Side-chain substitutions in a minibinder for a pheromone-binding protein

The target is pheromone-binding protein-related protein 4 from Blattoidea, or possibly one domain of it.

Target sequence: MLISAFPHFIIFVFAARVHAYDSTLNDVRIQCNETFPISYEYDVHLMNFGSFPDESDQTSMCFIHCVMDKTGMMDTEGTFHKNTVVEKLQGFPNDTEIPDLEEIVEHCVTETDQEELCERAYGFGKCLMIEEIQRHGEAQEEE

Starting binder, 64 residues in three helices: MSEREELMEEIMEEASEVKKEMMAEQGIEIPPGLSPEELDEVLQKFYGPHALEVLGRLRPRLKR

This is the structural model for those sequences.
């Protein structure tokens, strides 16, 4: 019997899930920036060109690794968890759904071949951003 | 300066405008009389907890 308890239980579960989900990625980025500082310019360059401005900057690669590790997107063995990646990045950065995200993630998992974890995490992140830019950059030029 | 460097300057200027717009929407006043460096510091402090939304607003403004 699910009459009165079921509706309240569902609302509570959804509310708790939404609250935890909204804060996780931002909090992780803040924590990782304390250990592996990156400038705002690096975020902007990655978003617009798909890479960091200095690809010899190991600290910035380790920032990406720190984020992926703390969110569960990458495990300690360097394996990417596709469902977690999709879950954490869908709606990033402004709750806009990313079409093809599952497809992009699957492609980039197969393309990433670095063994060192910081370089591996950065390579995966770069693949994701370049695919996103290629697929959506053409759609934005008409304006 | 290279074409990419010029584009990055324009993007960073647009990013500063996004941050100012978001601060205004939230009722956060920027103190008057700040030097360019002091203004940058204020905007960087705002960026941290709002990073995802700043980037999301910035992207459609630049790819024209």
């Amino acid at each position: 019997m699910l009459i009165s308890a079921f509706p309240h239980f569902i609302i509570f579960v959804f509310a708790a899930r939404v609250h935890a989900y909204d804060s996780t990625l931002n909090d992780v980025r803040i924590q990782c920036n304390e250990t592996f500082p990156i400038s705002y310019e690096y975020d902007v360059h990655l978003m617009n060109f798909g890479s960091f401005p200095d690809e010899s900057d190991q600290t910035s690669m380790c920032f990406i690794h720190c984020v992926m590790d703390k969110t569960g997107m990458m495990d300690t063995e360097g394996t990417f968890h596709k469902n977690t990646v999709v879950e954490k990045l869908q709606g990033f950065p402004n709750d806009t759904e990313i079409p093809d995200l599952e497809e992009i993630v699957e492609h980039c998992v197969t393309e990433t071949d670095q063994e060192e974890l910081c370089e591996r995490a950065y390579g995966f992140g770069k693949c994701l951003m370049i695919e996103e830019i290629q697929r959506h950059g053409e759609a934005q030029e008409e304006e | 300066m290279s074409e990419r460097e010029e584009l990055m300057e324009e993007i960073m200027e647009e990013a500063s405008e996004v941050k100012k717009e978001m601060m205004a929407e939230q009722g956060i006043e920027i103190p008057p009389g700040l030097s360019p460096e002091e203004l940058d510091e204020v905007l960087q402090k705002f960026y941290g907890p709002h990073a995802l939304e700043v980037l999301g607003r910035l992207r459609p403004r630049l790819k024209r």

The site is mostly helical. Target Y40, D43, V44, M47 and F49 form its center, with L25, N26, R29, E132 and the loop from F92 to N94 alongside. All structures and binding effects described here are computed predictions, and none has been measured.

Each round alters the current lead, the best design so far, and is compared with it. Substitutions are always in the binder.

Round 1. Binder E9 and K45 have no stable contact with the target, and G48 grazes target N26 and I30. What happens to binding with E9R, K45E and G48P?

Prediction: Binding stays about the same, and the starting design remains the current lead. P48 adds only a faint touch on target N33. Both reversed charges stay off the target, which may be why they are tolerated.

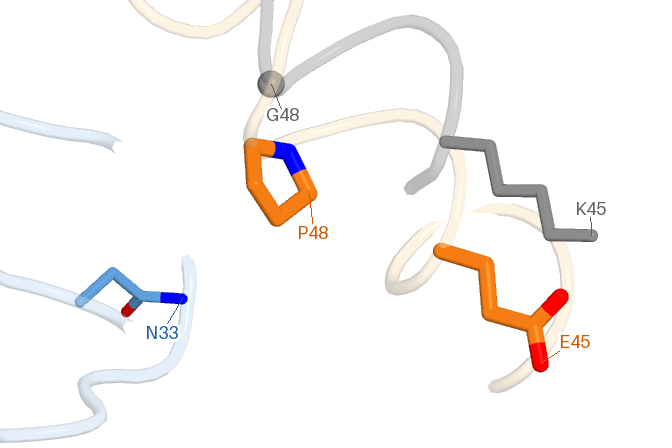
G48P and K45E with target N33, showing old side chains in gray, new ones in orange and target residues in blue. Only one of the repeated predictions is pictured each time, with dashes for its possible hydrogen bonds; a bond that most other predictions lack is treated as absent in the text.

Round 2. Binder M8 rests against target E41, V44, H45 and F49, and L52 against target L25, N26, R29, F92 and P93, while P60 has no regular partner. Are M8S, L52M and P60Q bad news for binding?

Prediction: Yes, they are. The variant cannot be placed reliably on the target. Serine is probably too small to fill methionine's space, though the other substitutions may contribute.

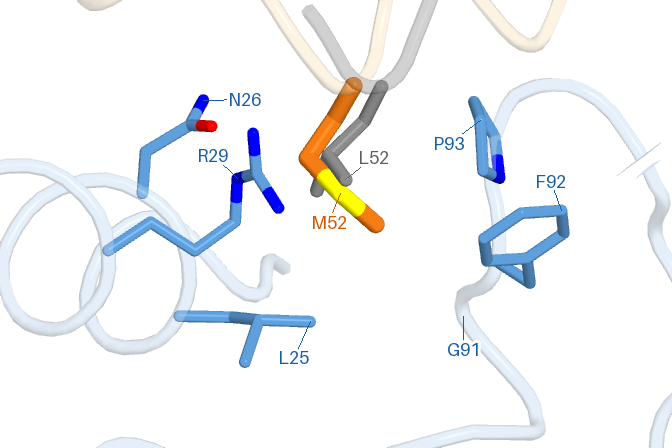
L52M among target L25, N26, R29, F92 and P93.

Round 3. Binder I11 lies against target V44 and N48, E53 skims target P93, and G56 has a backbone hydrogen bond to target N94. Is it true that I11N, E53Y and G56Q would impair recognition?

Prediction: True, recognition would suffer, and the binding position becomes uncertain. One plausible cost is putting a polar asparagine against the nonpolar target V44.

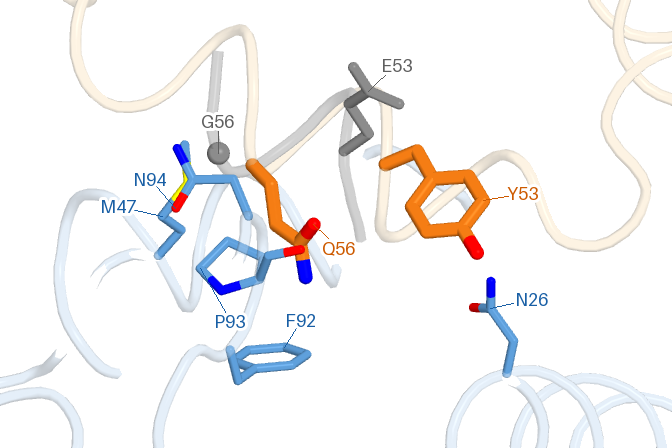
E53Y and G56Q, laid onto the earlier design's pose, near target F92, P93 and N94.

Round 4. Neither S16 nor P60 of the binder holds a lasting contact. Would S16R and P60R tighten or loosen the grip on the target?

Prediction: Tighten it, and both enter the current lead. Neither arginine steadily engages the target, so the contacts do not explain the gain.

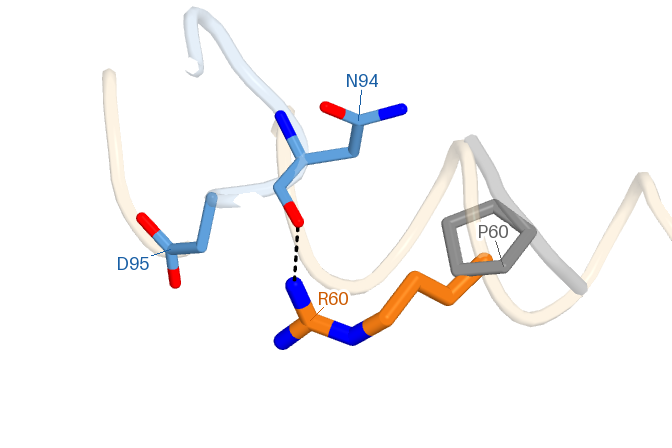
P60R near target N94 and D95, with the old binder laid onto the new pose.

Round 5. Binder L7 leans on target F49, and G56 now lacks a consistent partner. If L7R and G56W are introduced, what happens to binding?

Prediction: Binding roughly stays put, and neither is kept. R7 still meets target F49, perhaps through its hydrocarbon stem, and W56 covers target F92, P93 and N94. Extra contact does not guarantee a better design.

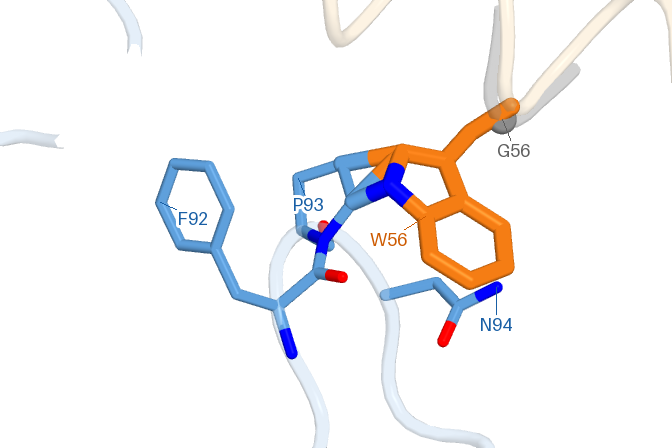
G56W beside target F92, P93 and N94.

Round 6. Binder Y47 sits against target Y40 and D43, hydrogen bonding to the latter, and A51 brushes target N26 and R29. Binder R59 contacts target M47 and forms a salt bridge with target E132. Are Y47K, A51T and R59V bad news for binding?

Prediction: Yes, very bad news, and no dependable complex emerges. Lysine lacks tyrosine's ring and hydroxyl, and valine cannot form a salt bridge, so two anchors probably go at once.

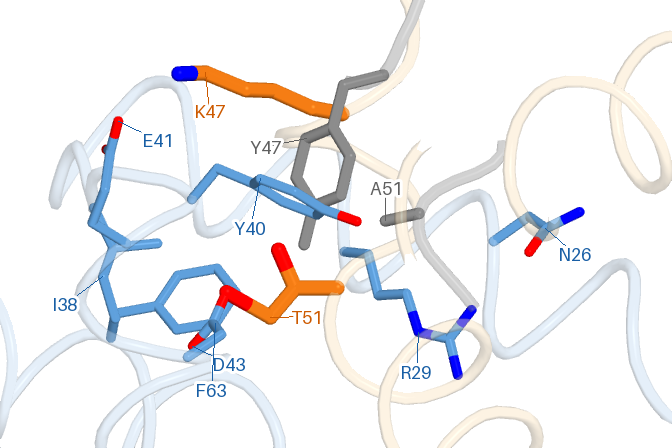
Y47K and A51T with target N26, R29, Y40 and D43.

Round 7. Binder L52 now nestles against target L25 and F92, and L55 against target D43 and M47. L52Y and L55F would impair recognition: true?

Prediction: True, it would be impaired. Both rings keep those partners and F55 adds target P93, but binder L58 loses target V44. The bulkier side chains may shift the seating of the third helix.

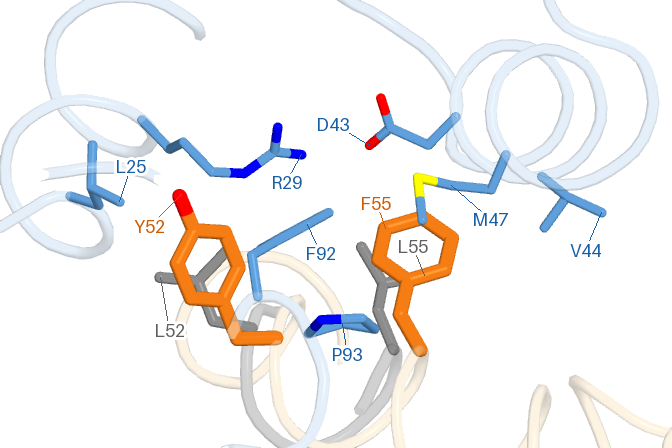
L52Y and L55F with target L25, D43, V44, M47, F92 and P93.

Round 8. Binder R59 lies along target M47 and pairs with target E132, while L62 just reaches target N48. Would R59L and L62K tighten or loosen the grip?

Prediction: Loosen it, leaving the binder's placement in doubt. As in round 6, the loss coincides with removing R59, which suggests that its charge matters, although neither round isolates it.

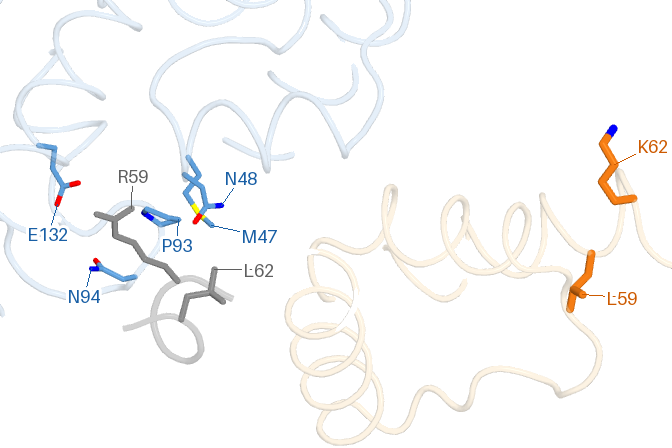
R59L and L62K, laid onto the earlier design's pose, near target M47, N48 and E132.

Round 9. Binder Q44 touches target Y40, and L55 meets target D43 and M47. What do Q44G and L55F do to binding?

Prediction: Binding decreases. G44 loses its contact, even as F55 adds target V44 and binder L52 reaches target Y21. Glycine may also destabilize the second helix, but L55F is common to this setback and round 7, so either substitution could be responsible.

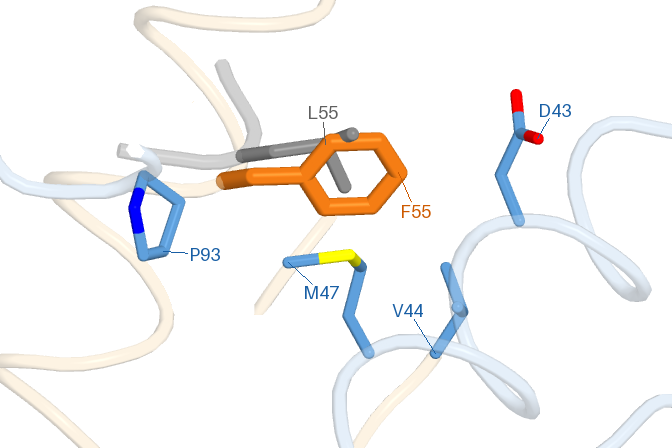
L55F among target D43, V44, M47 and P93.

Round 10. Binder K19 rests on target Y40 and hydrogen bonds to it, while E3 and R60 have no settled partners. May I ask whether E3K, K19V and R60H are bad news for binding?

Prediction: No, they are very good news, and all three join the current lead. None of the new side chains keeps a steady contact, but binder D40 gains a hydrogen bond to target Y40. Removing the lysine may free the tyrosine for this partner, though the credit cannot be assigned to one substitution.

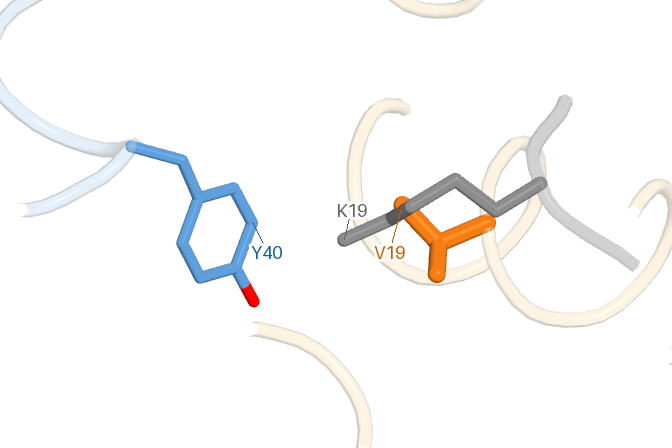
K19V with target Y40.

Round 11. Binder R4 presses on target F49, D40 hydrogen bonds to target Y40, and L43 grazes that same tyrosine. Is it true that R4P, D40E and L43P would impair recognition?

Prediction: True, recognition would weaken. P4 scarcely reaches target F49 and E40 loses the hydrogen bond, although P43 meets target Y40 and binder Q44 bonds to the backbone of target I38. Proline lacks a backbone amide hydrogen, so the two helices may also be disturbed.

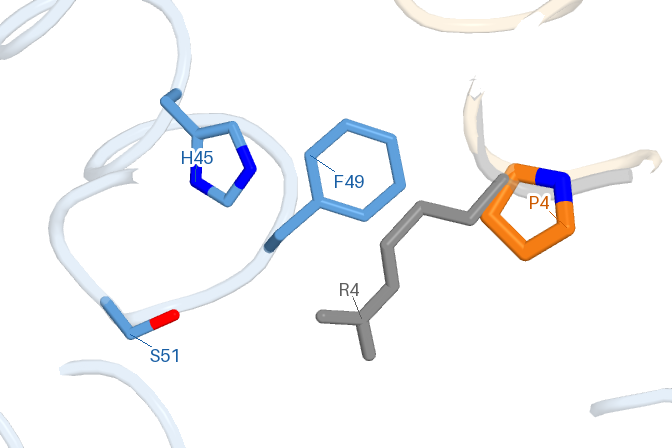
R4P near target H45, F49 and S51.

Round 12. Binder R16 lightly touches target Y40, and P49, in a loop, has a backbone hydrogen bond to target N26. Would R16L and P49T tighten or loosen the grip?

Prediction: Loosen it greatly. L16 settles on target Y40 and T49 on target I30, but the bond to target N26 disappears. Proline's rigidity may have held the loop in shape for that bond.

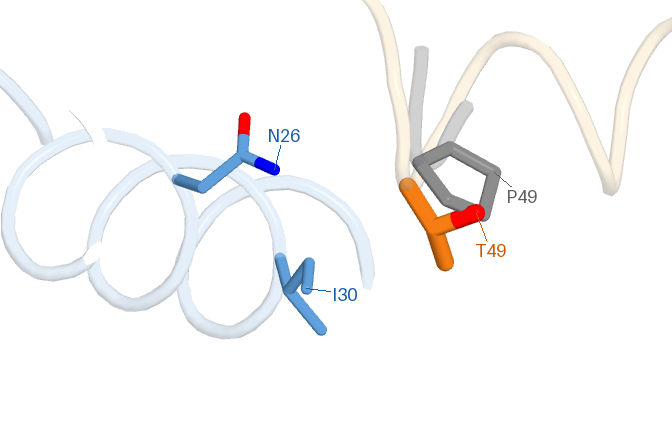
P49T with target N26 and I30.

Round 13. Binder V19 has no persistent contact, and G48 only skims target N26 and I30. What happens to binding with V19M and G48V?

Prediction: Binding increases, and both pass into the current lead. M19 reaches target Y40 and V48 meets target N33. Binder Q44 also gains a hydrogen bond to the backbone of target I38, and R59 a contact with target P93. The larger side chains probably fill gaps at the interface's edge.

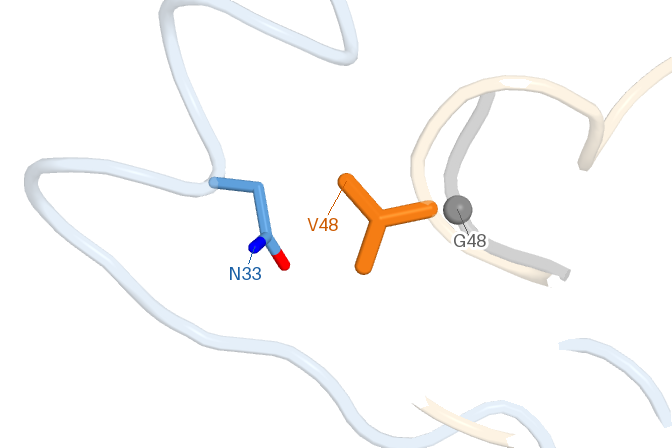
G48V beside target N33.

Round 14. Binder A15 and L43 make glancing contact with target V44 and Y40, respectively. Are A15I and L43R bad news for binding?

Prediction: Neither good nor bad, so the current lead stands. I15 fits against target Y40 and V44, R43 meets target Y40, and binder I11 gains target V44. However, binder R16, L52 and L58 lose target Y40, R29 and V44, respectively, so gains and losses seem to cancel.

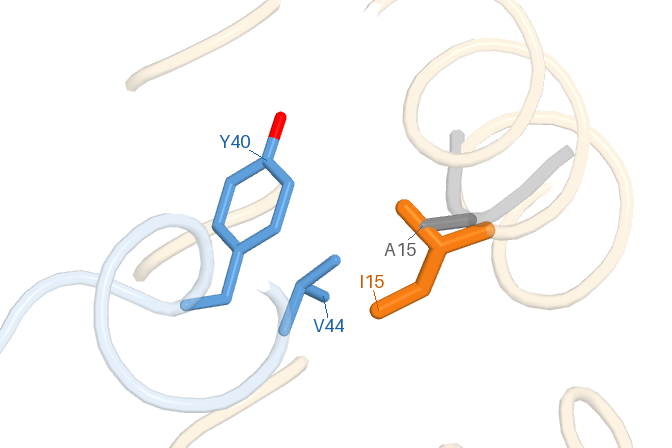
A15I with target Y40 and V44.

Round 15. Binder L7 contacts target F49, V48 contacts target N33, and K63 has no fixed partner. L7H, V48S and K63N would impair recognition: true?

Prediction: True, it would decline. H7 retains target F49 and N63 stays unengaged, but S48 only brushes target I30 and N33. The hydrogen bonds from binder Q44 to target I38 and binder P49 to target N26 vanish, as does R59's contact with target P93. Losing valine's bulk may unsettle this region.

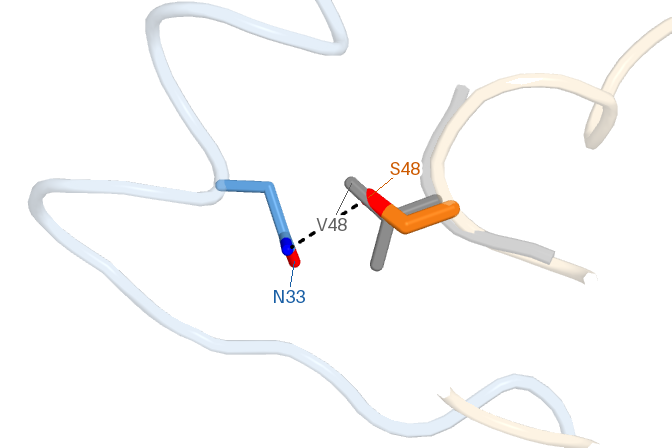
V48S beside target N33.

Round 16. Binder M19 lies on target Y40, L52 on target L25, N26, R29 and F92, and L58 on target V44 and M47. Would M19I, L52N and L58F tighten or loosen the grip?

Prediction: Loosen it sharply. I19 keeps target Y40, but N52 gives up target L25 and R29, F58 trades target M47 for N48, and binder M8 loses target V44. N52 gains a backbone hydrogen bond to target N26, and binder Y47 a hydrogen bond to target R29, but these apparently cannot offset the lost nonpolar packing.

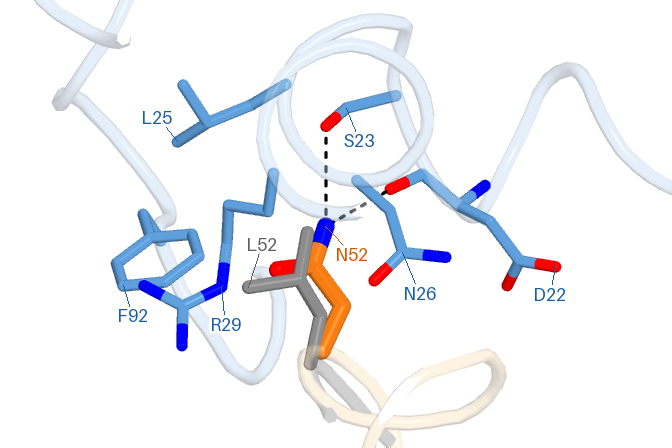
L52N among target L25, N26, R29 and F92.

The best design overall comes from round 13. It carries E3K, S16R, K19M, G48V and P60H relative to the start, and is predicted to bind far better.

Final sequence: MSKREELMEEIMEEAREVMKEMMAEQGIEIPPGLSPEELDEVLQKFYVPHALEVLGRLRHRLKR

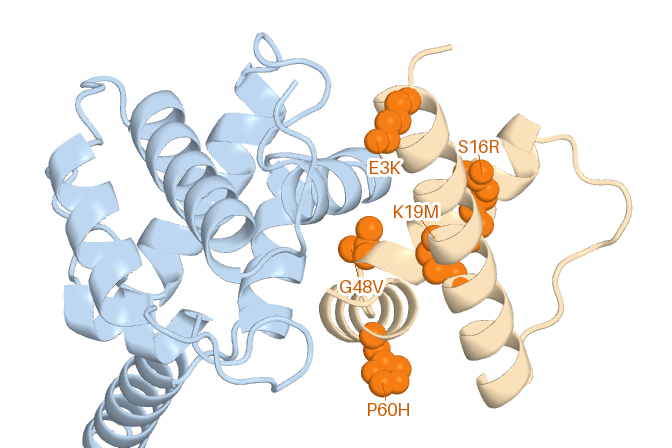
The final complex, with the target pale blue, the binder pale orange and side chains that differ from the start as orange spheres.

What does this target want from a binder? The predictions favor nonpolar packing from binder L7, M8, I11 and M12 across the patch around target V44 and F49, with leucines at 52, 55 and 58 covering target L25, F92 and M47. They favor surrounding target Y40 with binder R16, M19, D40, Q44 and Y47, and setting a valine at 48 against target N33.

The preferred polar links join binder D40 to target Y40, Q44 to the target backbone, Y47 to target D43, the P49 backbone to target N26, and R59 to target E132. Because the substitutions come in groups, each preference is an inference. With that caution, the predictions argue against small or polar residues at binder positions 8, 11, 48 and 52, aromatic rings in place of those three leucines, prolines at 4 and 43, and replacing Y47, P49 or R59.